Side-chain replacements in a minibinder against a Pseudoalteromonas STAS domain-containing protein

The target was a STAS domain-containing protein from Pseudoalteromonas.

Target sequence: MFSVHGQWQIDITPPTVFVNLVGAFNSEGVAALVQEARTRWQDYQPGQLHCAVVNLSQFEMTTADSIAALKAYCKDMEQRGYRQIDYIGIDALTRKFICELWTESDIKVQMYLDVAAYLSQHPSYRGAASWLD

Starting binder sequence: SSFLDEIIEVVREEAREMSDDLGAVVREALEEVEAERAAIIAASGPLTEEEEEELMDRLMRVVHEAKRRARQ

Predicted complex (target, then binder):
Amino acid sequence: MFSVHGQWQIDITPPTVFVNLVGAFNSEGVAALVQEARTRWQDYQPGQLHCAVVNLSQFEMTTADSIAALKAYCKDMEQRGYRQIDYIGIDALTRKFICELWTESDIKVQMYLDVAAYLSQHPSYRGAASWLD
Amino acid sequence: SSFLDEIIEVVREEAREMSDDLGAVVREALEEVEAERAAIIAASGPLTEEEEEELMDRLMRVVHEAKRRARQ
């Protein structure tokens, strides 16, 4: 049995879910993260949460065996009514993983270099989570 | 091309942007991954999903460590 690796913070202000991911994740960490996200959205009607903002600025890596679980979670997000996902702090390698996760989806995916770039385009989100300063 | 091929190509480009020492470490890992993939294909045919994931993880660990050292 392997322990959960990775840290995260989830804040919800409808219609948007704000997620901060920190460190290196193993498959157990990814499973725990997606389970918490699924649990949190059950307090809302389908479609009530339809945008996510995911900060990867402090994200380091995940194991490749987590890709299938993440793809399943991406499908669940679509079925739940998500239509827009914004990623922050991506590099070229992370971009490839994100594109692979959403390969079969029509969801709108946008990517930003860092929090400053994101807030320049979305100033009303300043302070929506502690990491959005 | 496969998803592993896409990752290899991105990692090769990132290695060009690293310091000479860190770029060389990443380039060596790329060569090892490509050689092992070629050996598996020659012996057993196309990689299984598990084999592809293992090679990808090996490469990703080296890249992650190189980026960590670059930040120090």
């Amino acid at each position: 049995m392997f322990s959960v690796h990775g840290q995260w913070q989830i804040d919800i202000t409808p219609p948007t879910v704000f997620v901060n991911l920190v460190g290196a994740f193993n498959s157990e960490g990814v499973a725990a993260l997606v389970q918490e996200a699924r649990t949190r959205w059950q307090d809302y009607q389908p479609g009530q949460l339809h945008c996510a903002v995911v900060n990867l600025s402090q994200f380091e890596m995940t194991t490749a065996d987590s890709i299938a679980a993440l793809k399943a979670y991406c499908k669940d997000m679509e079925q739940r009514g998500y239509r827009q996902i914004d990623y922050i702090g991506i590099d070229a390698l992370t971009r490839k993983f994100i594109c692979e996760l959403w390969t079969e989806s029509d969801i709108k995916v946008q990517m930003y270099l860092d929090v400053a770039a994101y807030l320049s385009q979305h100033p009303s989100y300043r302070g929506a989570a502690s990491w959005l300063d | 091309s496969s998803f592993l091929d896409e990752i290899i190509e991105v990692v090769r480009e990132e290695a060009r942007e690293m310091s000479d020492d860190l770029g060389a470490v990443v380039r060596e890992a790329l060569e090892e991954v490509e050689a092992e993939r070629a050996a598996i294909i020659a012996a057993s045919g196309p990689l299984t999903e598990e084999e592809e994931e293992e090679l990808m993880d090996r490469l990703m660990r080296v890249v992650h460590e190189a980026k960590r050292r670059a930040r120090q």

All structures and binding effects described here were predicted by computation, and none was measured in an experiment.

The first candidate carried F3->T in binder helix 1, where the phenylalanine lay against target K96, F97 and E100. It ranked far worse than the starting design. No reliable complex was modelled, possibly because threonine was too small and polar to cover this patch.

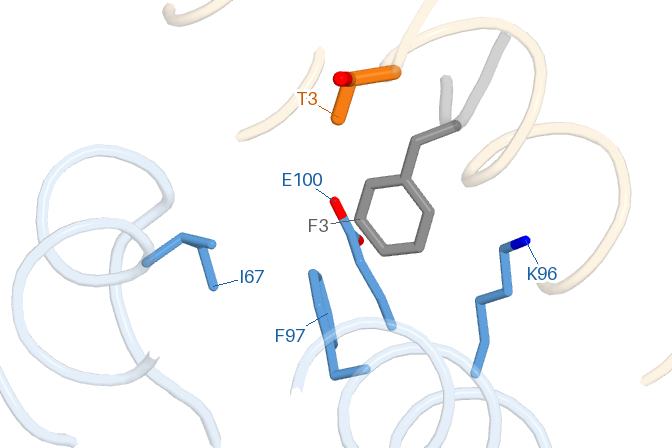
F3->T near target I67, K96, F97 and E100, with the old side chain gray, the new one orange and target residues blue. Throughout, dashed lines are the polar contacts of just the one model drawn; the discussion ignores those that don't recur across predictions.

E6->K reversed the charge of a helix 1 residue that formed a salt bridge with target K96. Predicted affinity fell sharply. The binder could not be placed with confidence, plausibly because an attraction had become a repulsion.

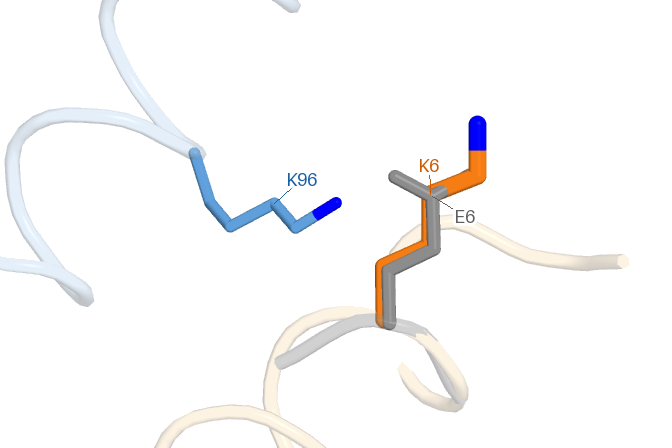
E6->K beside target K96, overlaid on the earlier design's pose.

In helix 3, H64->V replaced a histidine that hydrogen-bonded to target E60 and rested on E60 and M61. The candidate ranked better and became the best design so far. Valine kept the packing, and binder M60 gained contact with target M61, suggesting that nonpolar fit mattered more here than the hydrogen bond.

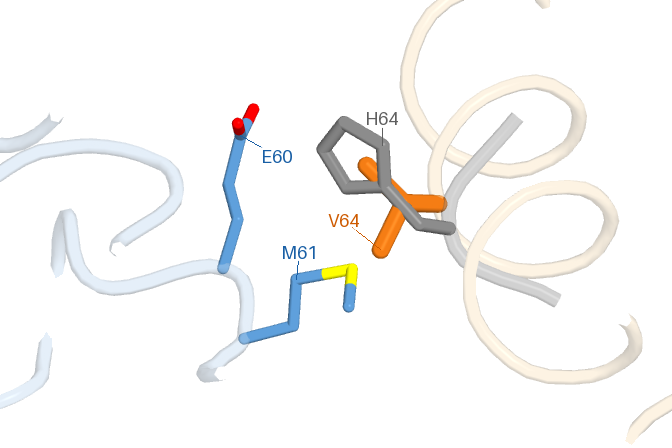
H64->V with target E60 and M61.

K67->G removed the helix 3 lysine that paired with target D91. The calculation strongly disfavored it. Glycine made no lasting contact, although binder V63 now met target L93. The lost salt bridge was a likely cause, and glycine may also have loosened the helix.

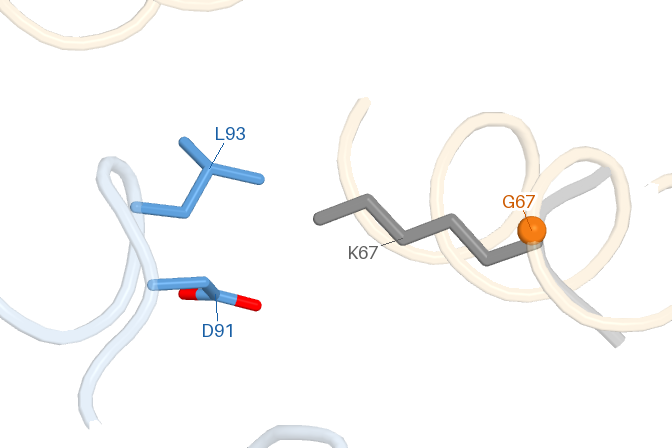
K67->G with target D91 and L93.

The next candidate combined F3->P/D57->L/M60->V. Binder F3 had touched target I67, K96, F97 and E100, while binder M60 had touched target M61, L93 and F97. Binder D57 had lain on target T63 and A64, hydrogen-bonding to the A64 backbone. Predicted binding was greatly reduced, and no dependable pose emerged. Leucine could not make that hydrogen bond and the other replacements removed nonpolar bulk, but their effects could not be separated.

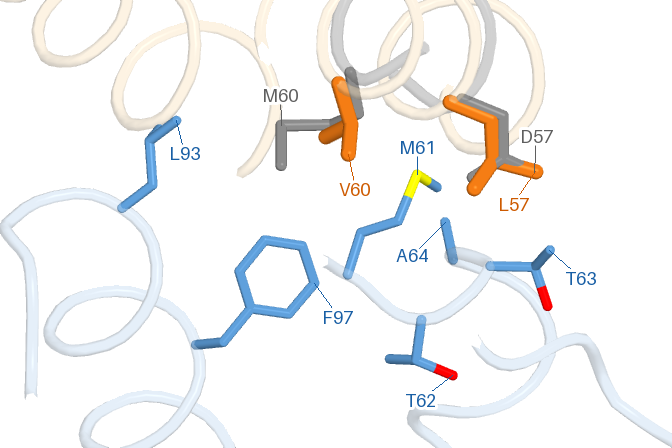
D57->L/M60->V overlaid on the earlier pose, with target M61, T62, T63, A64, L93 and F97.

E14->K altered a helix 1 glutamate that touched target L93 and sat near the like-charged D91. It was predicted to be highly damaging and left the binding mode uncertain. Charge pairing with D91 would have suggested the opposite, so the contacts did not explain the result.

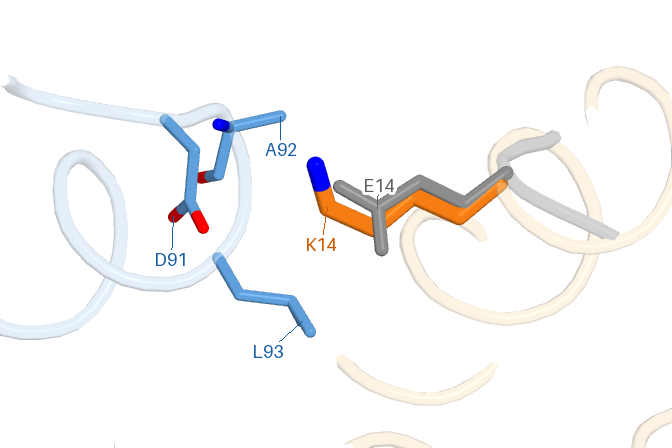
E14->K overlaid on the earlier pose, with target D91, A92 and L93.

F3->H/E14->S/V63->A changed that glutamate again, together with the ring beside target F97 and a valine that grazed target L93. This candidate ranked far below the best design so far and gave no trustworthy complex. Reduced nonpolar contact may have contributed, though no single replacement could be blamed.

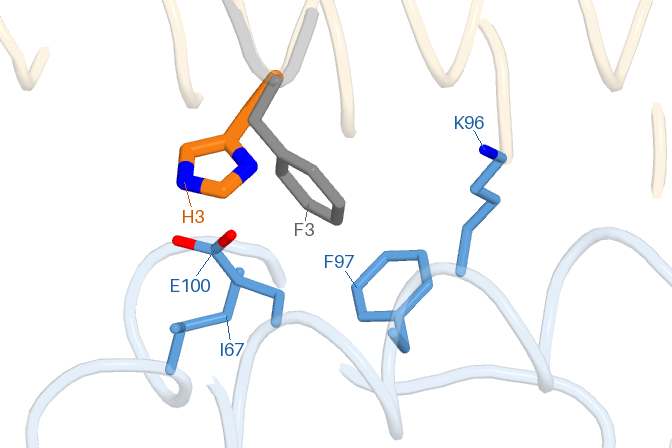
F3->H with target I67, K96, F97 and E100.

E14->Y put an uncharged aromatic residue in place of the glutamate near target D91 and L93. Predicted affinity fell. Tyrosine hydrogen-bonded to D91 and to the backbone of target A92 and L93, and packed against the latter two. These apparently useful contacts did not account for the decline.

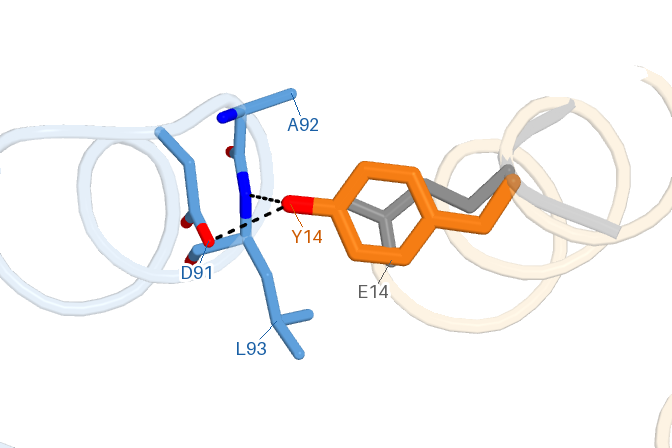
E14->Y with target D91, A92 and L93.

V10->W/E53->F/M56->Y introduced aromatic rings into helices 1 and 3. Binder V10 had contacted target A92, L93 and K96, binder E53 target A64 and D65, and binder M56 target A64. The set was strongly disfavored by the calculation. Tryptophan reached target L93, K96 and F97, phenylalanine kept the partners of E53, and tyrosine hydrogen-bonded to the target T62 backbone. Binder F3, however, lost its hold on K96, F97 and E100, suggesting that the added bulk had crowded it out.

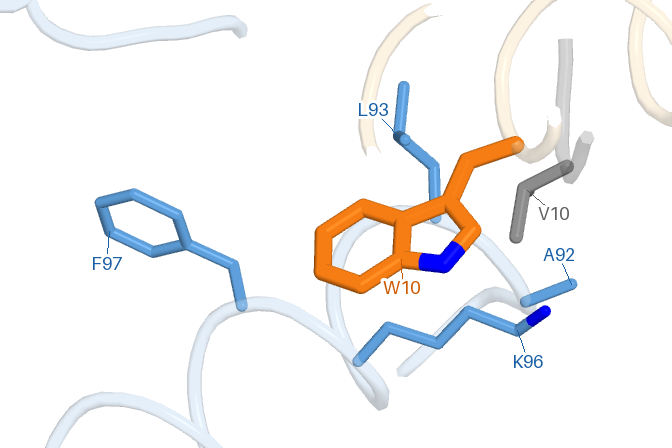
V10->W with target A92, L93, K96 and F97.

D57->I/R61->H/R68->E lay wholly in helix 3. The original residues had, respectively, bonded to the target A64 backbone, brushed target M61 and formed a salt bridge with target E60. Predicted binding was much reduced, with no well-defined pose. Loss of the backbone bond and a new negative charge near E60 were both plausible causes.

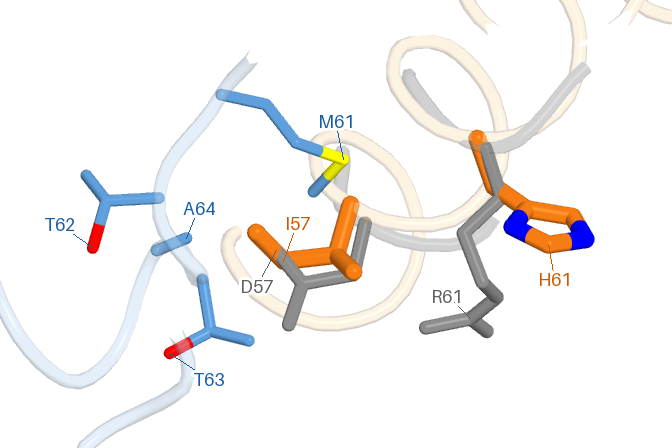
D57->I/R61->H overlaid on the earlier pose, with target M61, T62, T63 and A64.

E6->D shortened the acidic partner of target K96. Predicted binding was essentially unchanged, and the replacement was not kept. Aspartate touched K96 without a salt bridge. Taken with the lysine result, this suggested that compatible charge mattered more than the exact pairing.

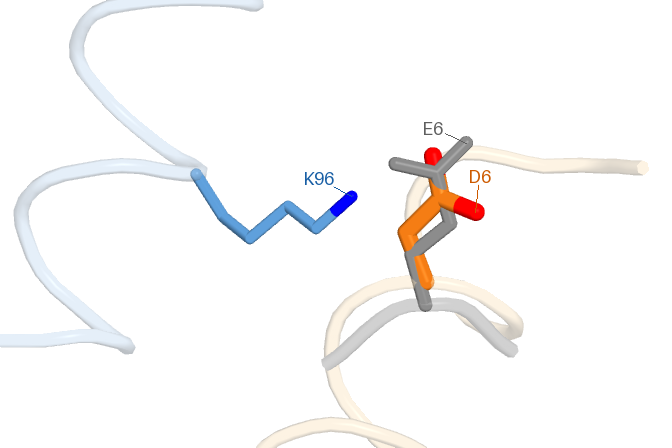
E6->D with target K96.

V10->G deleted the helix 1 side chain that rested on target A92, L93 and K96. Predicted affinity rose markedly, making this the best design so far. Glycine only skimmed those residues, but binder E9, E13 and E14 gained packing on target K96, A92 and D91, respectively, while binder F3 lost K96. Removing the valine probably let the helix settle closer, outweighing the usual cost of glycine in a helix.

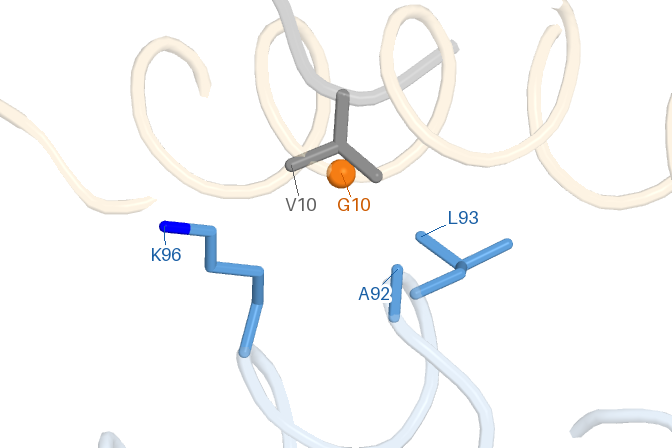
V10->G with target A92, L93 and K96.

E14->D/E53->D/R68->S shortened three side chains. Binder E14 by then lay against target D91, A92 and L93 and hydrogen-bonded to the backbone of the latter two. Binder E53 touched target A64 and D65, and binder R68 paired with target E60. The candidate ranked far worse. D14 kept the backbone bonds but lost packing on L93, D53 lost D65, and S68 made no stable contact. Shorter reach was a likely shared cause, which a new salt bridge from binder E9 to target K96 did not offset.

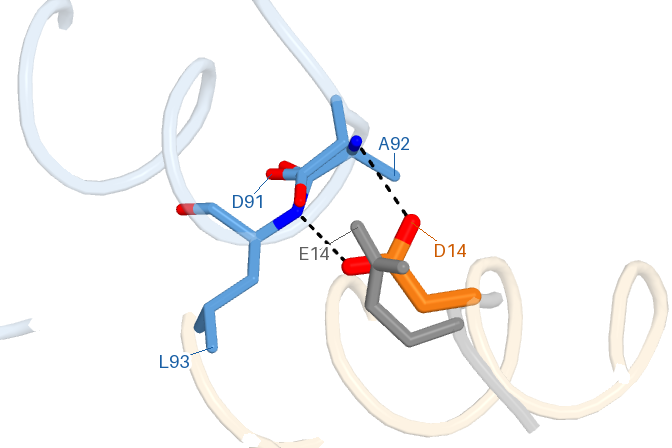
E14->D with target D91, A92 and L93.

R16->G removed a helix 1 arginine that had no persistent contact with the target. It was predicted to be tolerated, without benefit, and was not retained. Glycine also made no contact, consistent with a position outside the interface.

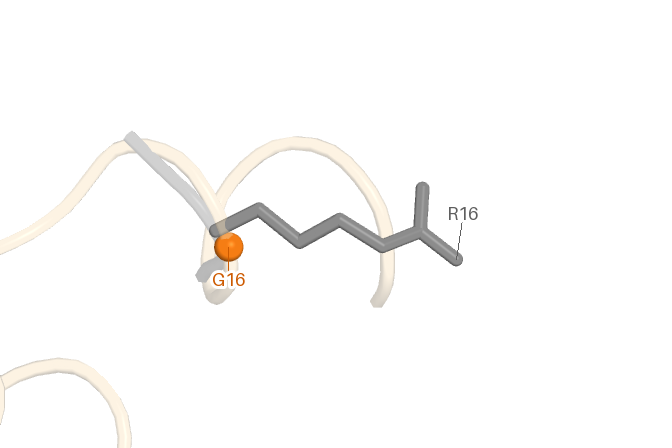
R16->G, with no target residue near enough to draw.

E14->Y was then tested alongside G10, replacing the glutamate that bonded to the backbone of target A92 and L93. It again ranked worse. Tyrosine touched only target D91, and helix 3 gained contacts with target A24 and E60 while losing others with M61, T63 and D65. The lost backbone bonds may have contributed, although tyrosine had been disfavored earlier even when it made them.

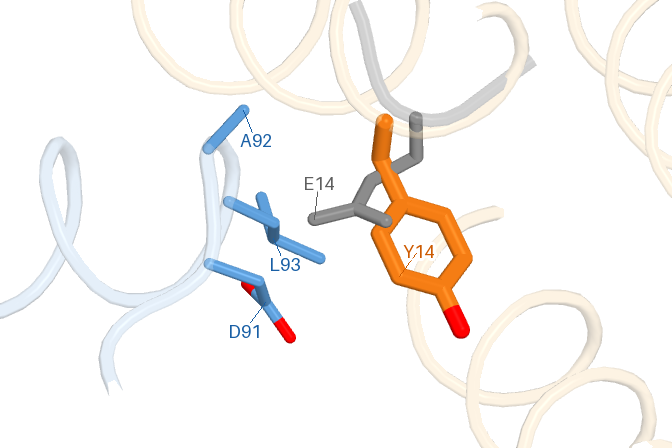
E14->Y beside target D91, A92 and L93.

R71->H replaced an arginine at the end of helix 3 that formed a salt bridge with target E60. Predicted affinity stayed about level, and arginine was kept. Histidine did not engage the target, so this bridge appeared dispensable, perhaps because binder R68 also paired with E60.

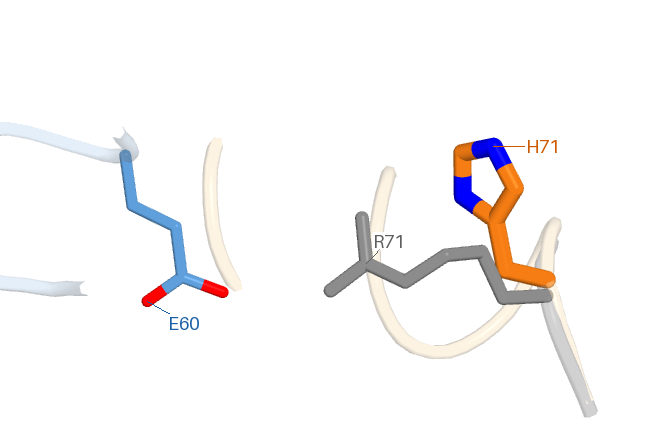
R71->H with target E60.

In F3->Y/I7->P/R61->L, the phenylalanine had contacted target I67, F97 and E100, the isoleucine target L93, and the arginine target M61. The combination was predicted to be severely damaging, and no credible complex was obtained. Proline may have disrupted helix 1, but its effect was not isolated.

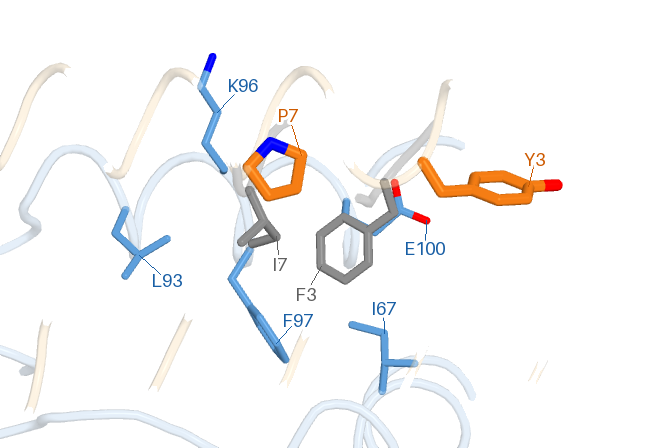
F3->Y/I7->P overlaid on the earlier pose, with target I67, L93, K96, F97 and E100.

I7->V/M56->I/M60->T changed residues that touched target L93, A64 and M61, respectively. Predicted binding was improved, and all three were kept. Each retained its partner, and binder T60 also reached target L93 and F97. Binder E9 gained a salt bridge with target K96, while binder F3 and E14 lost packing on target I67 and L93, respectively. Compact, branched side chains may have fitted more closely, though the credit belonged to the set.

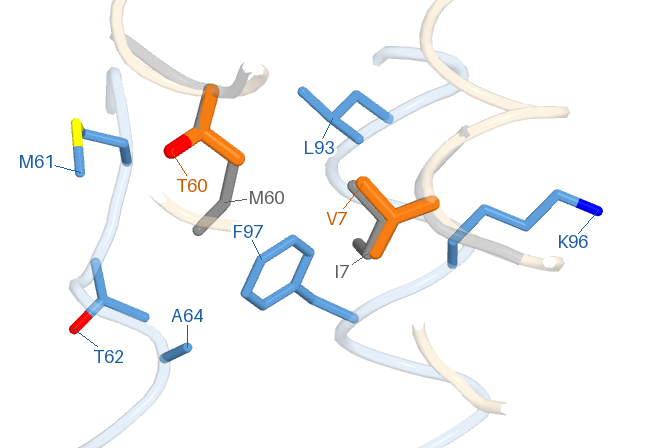
I7->V/M60->T with target M61, T62, A64, L93, K96 and F97.

The best design overall carried I7->V/V10->G/M56->I/M60->T/H64->V. It ranked far better than the start, and its interface was predicted with confidence.

Final binder sequence: SSFLDEVIEGVREEAREMSDDLGAVVREALEEVEAERAAIIAASGPLTEEEEEELIDRLTRVVVEAKRRARQ

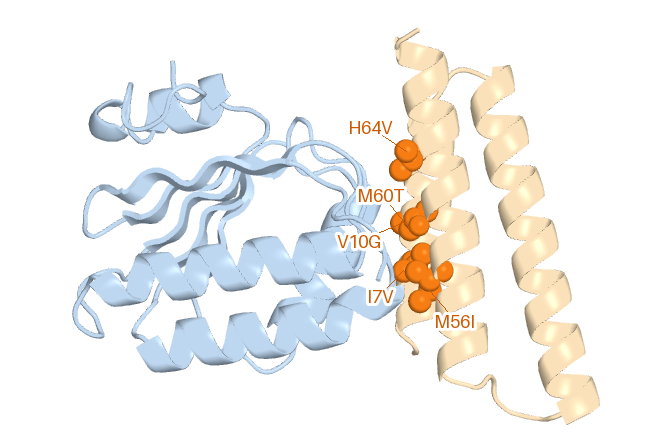
The final complex, with the target pale blue, the binder pale orange and side chains that differ from the start as orange spheres.

Overall, the predictions favored two closely seated helices covering target M61, A64, L93 and F97. On the binder, this meant phenylalanine at position 3, glycine at 10, valine at 64 and, as a group, compact branched residues at 7, 56 and 60. Around that core, they favored an acidic residue at 6 facing target K96, glutamate at 14 against the target A92 and L93 backbone, and lysine at 67 facing target D91. Binder E53, D57 and R68 also engaged the target, though they were varied only in combinations, whereas R16 and R71 tolerated replacement. The calculation disfavored threonine at 3, lysine at 6 or 14, tyrosine at 14 and glycine at 67, as well as combinations that put proline in helix 1 or several bulky rings into the interface.